Client: Which surface of the target does this nanobody cover?

Consultant: It lies across a helix, the neighboring strand and the loop that follows, on a bacterial aldoketomutase. Every structure and binding effect here is a computed prediction, and nothing has been measured.

Client: The target sequence is MRIAHTMLRVKSMDESLDFYTNKLGLELRSHKELPGAEADLAFIRDPKSGHEIELTYNHDGRDYDLGDAFGHIAFYVESVDETFEEWRAKGVSFSLEPKTMKNGTRIAFAVDPTGYKIELIEAPEQA

The starting binder, numbered sequentially along its chain, is QVQLQESGGGLVQPGGSLRLSCAASGSNVSDMVNGWYRQDPGKGRELVALIMKKGVPAYAGSVKGRFTISRDNAKNTVYLEMSSLKPEDTAVYYCNAERSTESGSYQEFWGQGTQVTVSS

Predicted complex (target, then binder):
């Protein structure tokens, strides 16, 4: 058994593809419009882990209430501070700028175009 | 009634550049999601790049940073600018268009393909 993907409903496929592939650096694997113009799907892949995120855009103009139960998706990065500066220069919004937690972990939180939180966790490559 | 015709393929040396064109008729390219796919003999078609209806491009990892997809709505044409070409980019390249309407079915259109060969 292995995880196939995590699915996110998005309010704009264009904005989300730009965010995850052009700004964050994930790779596009496939895109498909569903019959009847109900939705389109994109599968984007983390090249390091092979894990995929499914982006689903419903064409009915609905808004999403993310609620308080969903947390976030997290990425390990070599440097949170460098990633923060790089992504901010590309126009990525942050809800938490780089901060060191009580346990010593360096983190930040970006916000995707739909409002999903993206956690950055510092995990420098070992020598 | 939608027809797609690729052009611009050919033989090129490693490190070289090519521009592929996909001329559309029977519908506006701006009403569709347009893409380029490529295929080696005996394999399925691999997505290379796509351009969304609002103009956002996205790329497969193997070509990101080297290829650029664009669209000229006035000429009803989609382009793939390929640079820093490698032997593994050798393939038949197909342009693709897809759409769905609220009352219609899913529609997908393909060109006949254009050969790109990267060899010294």
């Amino acid at each position: 058994m292995r995880i196939a993907h995590t699915m996110l409903r998005v309010k704009s496929m264009d904005e989300s593809l730009d965010f995850y592939t052009n700004k964050l650096g994930l790779e596009l694997r496939s895109h498909k419009e569903l019959p009847g113009a109900e939705a389109d799907l994109a599968f984007i892949r983390d090249p390091k882990s092979g894990h995929e995120i499914e982006l689903t855009y419903n064409h009915d103009g609905r808004d999403y209430d993310l609620g308080d139960a969903f947390g976030h998706i997290a990425f390990y990065v070599e440097s949170v501070d460098e990633t923060f500066e790089e992504w901010r220069a590309k126009g990525v919004s942050f809800s938490l700028e780089p901060k060191t937690m009580k346990n010593g972990t360096r983190i930040a939180f970006a916000v995707d175009p739909t409002g999903y939180k993206i956690e950055l966790i510092e995990a420098p490559e070992q020598a | 009634q939608v027809q797609l015709q690729e052009s611009g393929g050919g033989l090129v040396q490693p490190g070289g550049s090519l521009r592929l064109s996909c001329a559309a008729s029977g519908s506006n390219v701006s009403d569709m999601v347009n893409g380029w796919y490529r295929q080696d003999p005996g394999k399925g078609r691999e997505l290379v790049a796509l351009i969304m209806k609002k103009g956002v491009p996205a790329y497969a990892g193997s070509v990101k940073g080297r290829f650029t997809i664009s669209r000229d709505n006035a000429k009803n044409t989609v382009y793939l600018e390929m640079s820093s070409l490698k032997p593994e980019d050798t393939a038949v390249y197909y342009c693709n268009a897809e759409r769905s309407t609220e009352s219609g079915s899913y529609q997908e259109f393909w060109g006949q393909g254009t050969q790109v060969t990267v060899s010294s």

What happens with binder substitutions M52L and E98Q?

Consultant: M52, in CDR2, packs on target M13, D14, L17 and H31. E98, in CDR3, hydrogen-bonds to target H31 and the E33 backbone. Predicted binding is reduced. The variant has no reliable pose, so contacts cannot explain why.

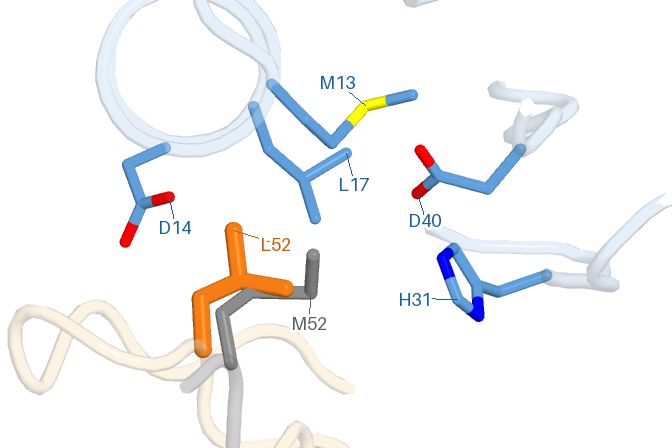
M52L near target M13, D14, L17 and H31, with the old side chain gray, the new one orange and target residues blue. Each close-up shows one of several predicted models, with close polar atoms joined by dashes; the discussion ignores those that don't recur across predictions.

Client: And E98Q alone, giving up the charge beside target H31 and E33?

Consultant: Predicted binding is essentially unchanged. Q98 only brushes target H31, K32 and E33, so the glutamate's hydrogen bonds seem dispensable. The starting design remains the incumbent, our best so far.

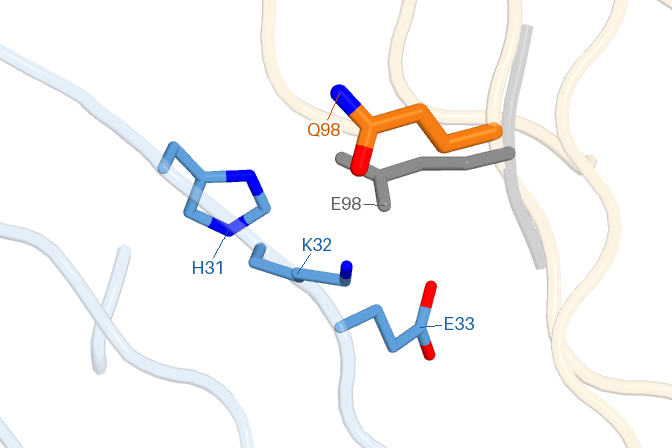
E98Q beside target H31, K32 and E33.

Client: What about E98Q with S100R?

Consultant: Binder S100, in CDR3, hydrogen-bonds to target E33 and L34 and rests on A37. The predicted effect is positive, and both substitutions are kept. R100 reaches target H59, although binder K53 loses its salt bridge to E33. Since E98Q alone is neutral, arginine probably supplies the gain, perhaps by suiting this acidic neighborhood.

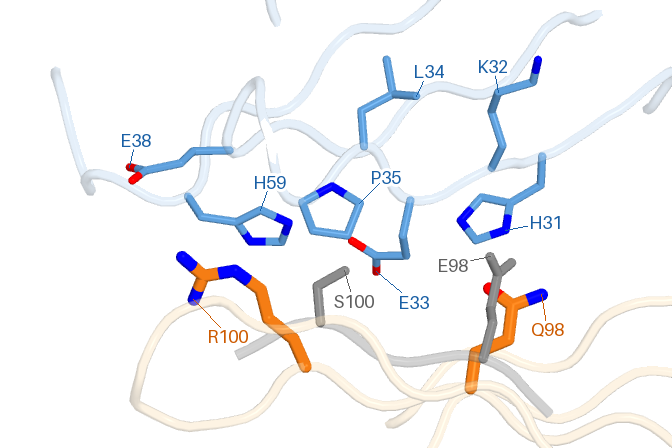
S100R and E98Q around target H31, E33, L34 and H59.

Client: How does P57T fare?

Consultant: Binder P57, in CDR2, makes a backbone hydrogen bond to N22 on the target helix. Computed binding goes up, giving a new incumbent. T57 keeps that bond, and binder A58 now touches target T21. Removing proline's ring may let this segment settle closer.

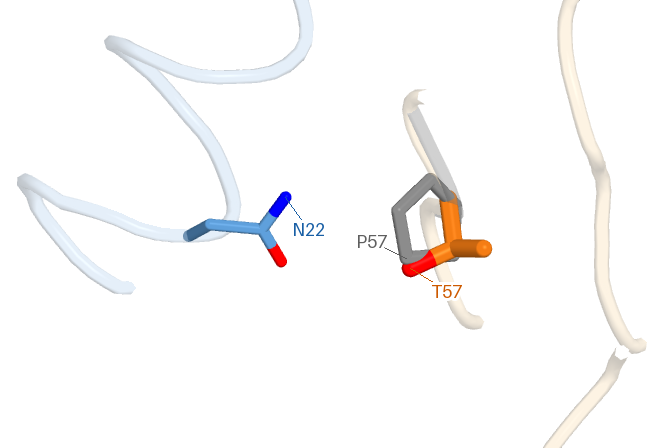
P57T beside target N22.

Client: What do Y59K and Q98W do?

Consultant: Binder Y59 pairs backbone to backbone with target L28, while Q98 grazes target H31 and E33. Predicted binding is sharply reduced. W98 packs on target H31 and D40, but the L28 pairing disappears, as do framework K64's bonds to target T21 and L26. That loosened edge may be the cost, though either substitution could be responsible.

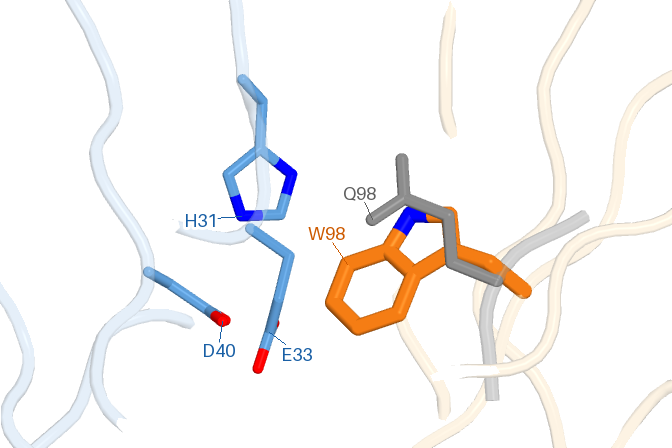
Q98W among target H31, E33 and D40.

Client: Suppose two side chains shrink, with V33A and R100G?

Consultant: Binder V33, in CDR1, lightly touches target H31, and R100 lies against target H59. Computed binding goes down a long way. A33 still grazes H31, and G100 makes a backbone bond to target E33. Losing arginine's reach and loosening the loop could explain it, but V33A may contribute.

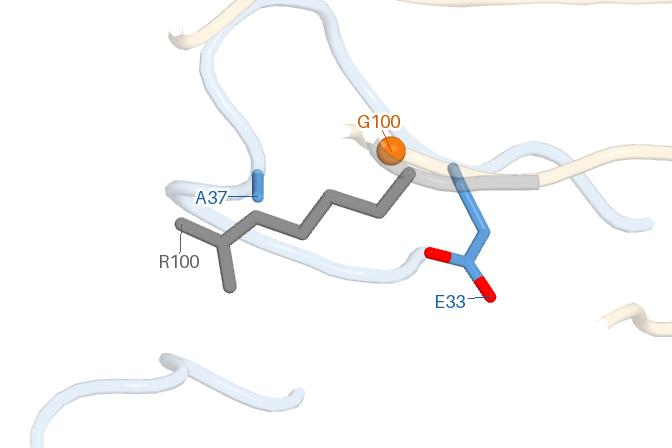
R100G near target E33 and A37, with the old binder laid onto the new pose.

Client: And Y59I with Y106W?

Consultant: Y59 holds the pairing with target L28, and Y106, in CDR3, packs on target E33. This step is expected to hurt. W106 adds no new partner, I59 loses the pairing, and binder A58 leaves target T21. The same edge weakens again, which casts suspicion on position 59.

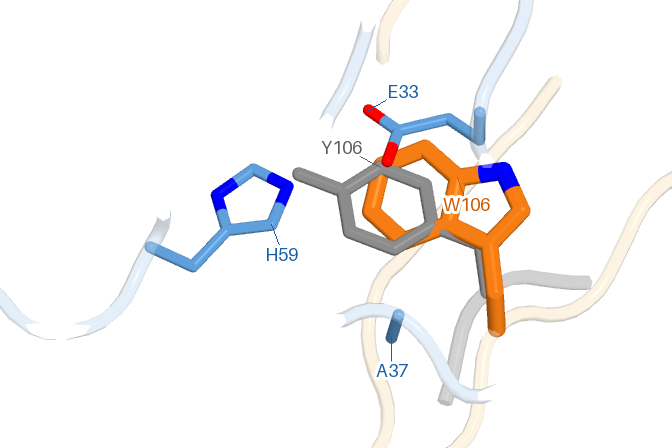
Y106W near target E33, A37 and H59.

Client: What comes of K53R, S105R and Y106N together?

Consultant: In the incumbent, K53 skims target D14, S105 skims target A37, and Y106 rests on target E33. Predicted binding is greatly improved, and all three carry forward. R53 forms a salt bridge with E33, N106 pairs its backbone with target P35, and binder Q98 bonds to the E33 backbone. R105 touches the loop only lightly. Added positive charge and a closer loop fit are plausible reasons, but no single substitution can take the credit.

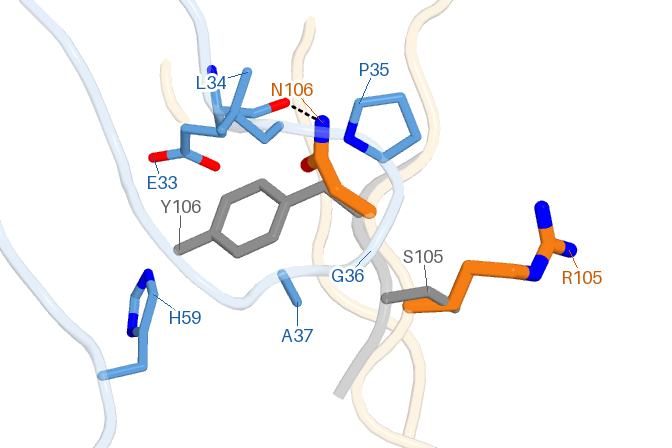
Y106N and S105R along target E33, P35 and A37.

Client: What about R100H?

Consultant: Binder R100 now forms a salt bridge with target D40 and a hydrogen bond to target H59. The predicted effect is negative. H100 touches H59 and bonds to target E33, but the bridge goes, along with binder N106's pairing with P35. Histidine is probably too short and too weakly charged to serve D40.

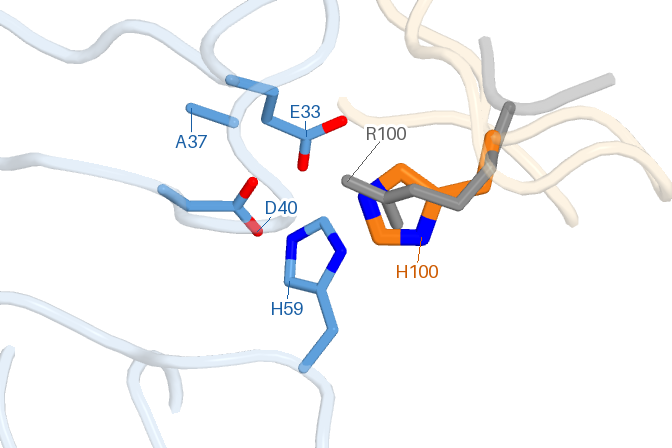
R100H among target E33, D40 and H59.

Client: How about L50N and K54R, both in CDR2?

Consultant: L50 packs on target L28 and H31, and K54 hardly reaches target D14. They are expected to hurt badly. N50 hydrogen-bonds to H31 and R54 engages D14, yet the pairing with target P35 is lost. Burying a polar amide against L28 may cost more than the new bonds return, though it is not tested alone.

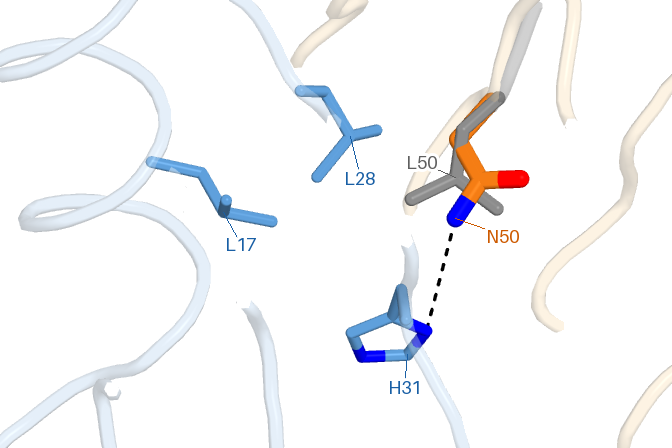
L50N beside target L17, L28 and H31.

Client: Take M52L again, with S103G.

Consultant: M52 sits on target M13, D14, L17 and H31, while S103, in CDR3, has no stable contact. Predicted binding stays about level, so the incumbent stands. L52 keeps the same partners, and G103 finds none.

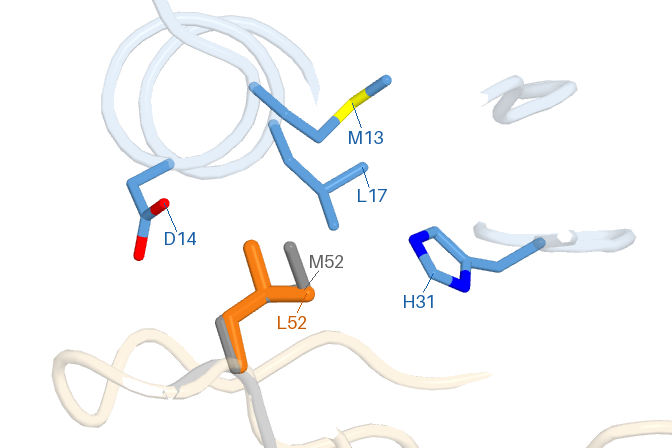
M52L against target M13, D14, L17 and H31.

Client: And M52L by itself on that patch?

Consultant: Again, predicted binding is unchanged, and methionine stays. Leucine covers the same residues, so either flexible or branched hydrophobic packing seems acceptable. The first step's result may therefore depend on that earlier sequence context.

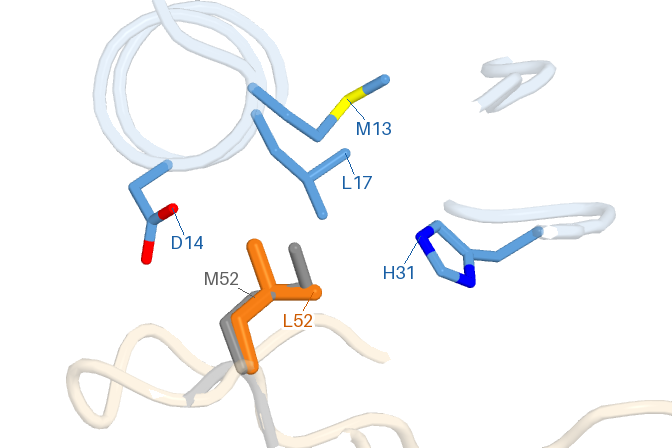
M52L with target M13, D14, L17 and H31.

Client: What happens with the aromatics L50Y and V56F?

Consultant: L50 lies on target L28 and H31, and V56, in CDR2, on target D14 and D18. Computed binding goes down steeply, and no dependable pose emerges. The rings may crowd the interface, but that is conjecture.

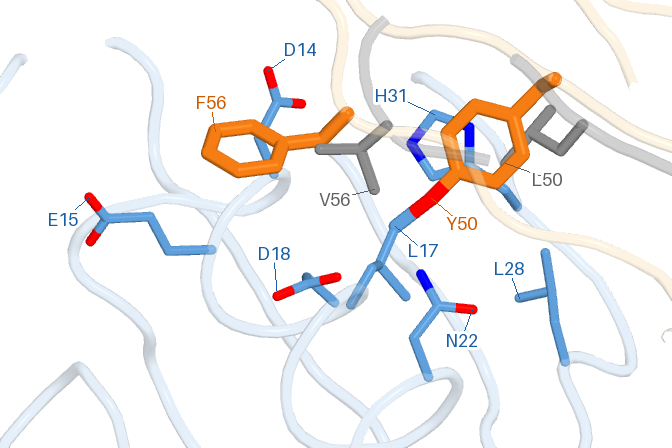
V56F and L50Y near target D14, D18, L28 and H31.

Client: And K54Y, R100Y and N106M?

Consultant: K54 grazes target D14, R100 holds target D40 and H59, and N106 pairs with target P35. The predicted effect is strongly negative. Y54 engages D14, but Y100 makes only faint contacts and M106 loses the pairing. Giving up both CDR3 anchors probably outweighs the new contact.

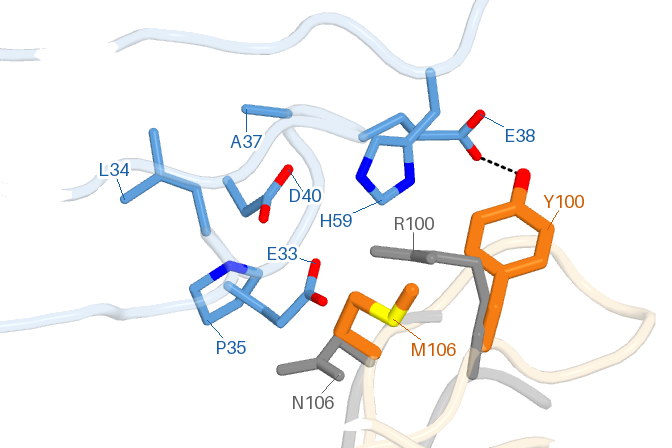
N106M and R100Y around target E33, P35, D40 and H59.

Client: What about L50H, A58S and Q98Y?

Consultant: L50 and A58 both pack on target L28, also touching H31 and T21 respectively, and Q98 bonds to the target E33 backbone. Predicted binding is heavily reduced. With the pose uncertain, added polarity near L28 and bulk at 98 are only possible explanations.

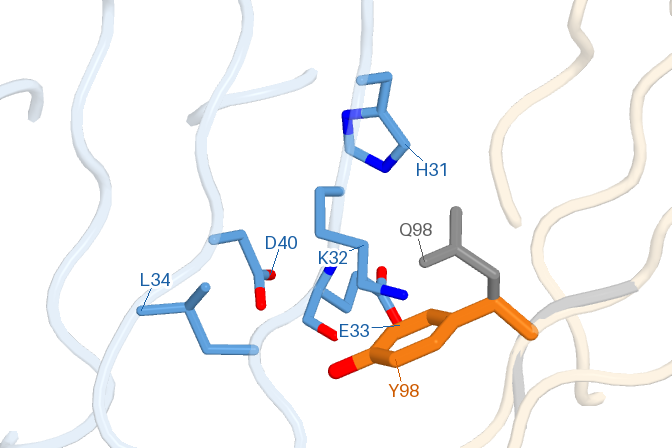
Q98Y near target H31, E33 and D40, with the variant laid onto the earlier design's pose.

Client: What does Y59F do where the binder pairs with target L28?

Consultant: Computed binding holds about steady, so tyrosine stays. F59 preserves the backbone bond that lysine and isoleucine lose. The hydroxyl looks unnecessary, while the ring may help position the backbone.

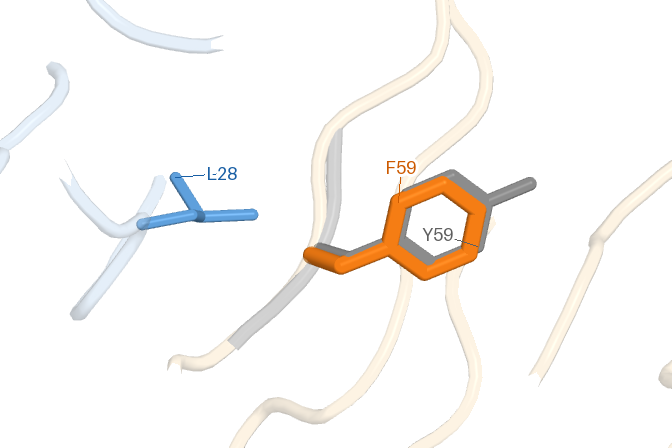
Y59F beside target L28.

Client: And R53Y, R100Q and R105V?

Consultant: R53 bridges to target E33, R100 bridges to target D40, and R105 brushes target P35 and A37. This step is expected to hurt considerably. Y53 hydrogen-bonds to E33 and Q100 to the target loop's backbone, while V105 loses touch. Both salt bridges and the P35 pairing vanish, suggesting that neutral hydrogen bonds replace them poorly.

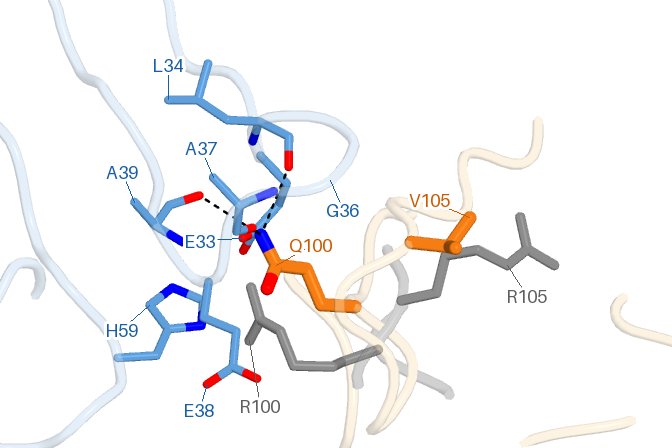
R100Q and R105V along target E33, L34, A37 and H59.

Client: Which design comes out best?

Consultant: The one carrying K53R, P57T, E98Q, S100R, S105R and Y106N. Its predicted binding is greatly improved over the start, and its modelled interface is confident.

Its sequence is QVQLQESGGGLVQPGGSLRLSCAASGSNVSDMVNGWYRQDPGKGRELVALIMRKGVTAYAGSVKGRFTISRDNAKNTVYLEMSSLKPEDTAVYYCNAQRRTESGRNQEFWGQGTQVTVSS

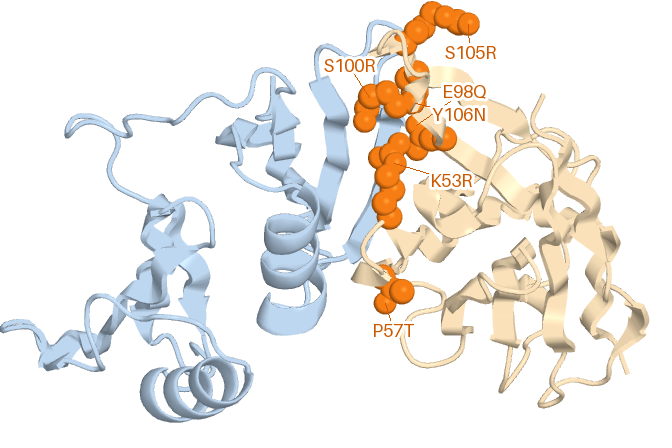
The whole final complex, with the target pale blue, the binder pale orange and side chains that differ from the start as orange spheres.

Client: So what does this target want from a binder?

Consultant: The predictions favor positive charge facing its acidic residues: binder R100 at target D40 and H59, and R53 at E33. Position 100 has the firmest support, since even a lone histidine substitution loses ground. They also favor backbone bonds at both ends of the site: binder T57 with target N22, an aromatic residue at 59 with L28, and N106 with P35.

Between those anchors, the predictions favor moderately sized hydrophobic side chains, with leucine at binder 50 and methionine or leucine at 52. Avoid stripping away the arginines. Be wary of polar residues at 50, large rings at 50, 56 or 98, and non-aromatic residues at 59, although those warnings all come from combined substitutions.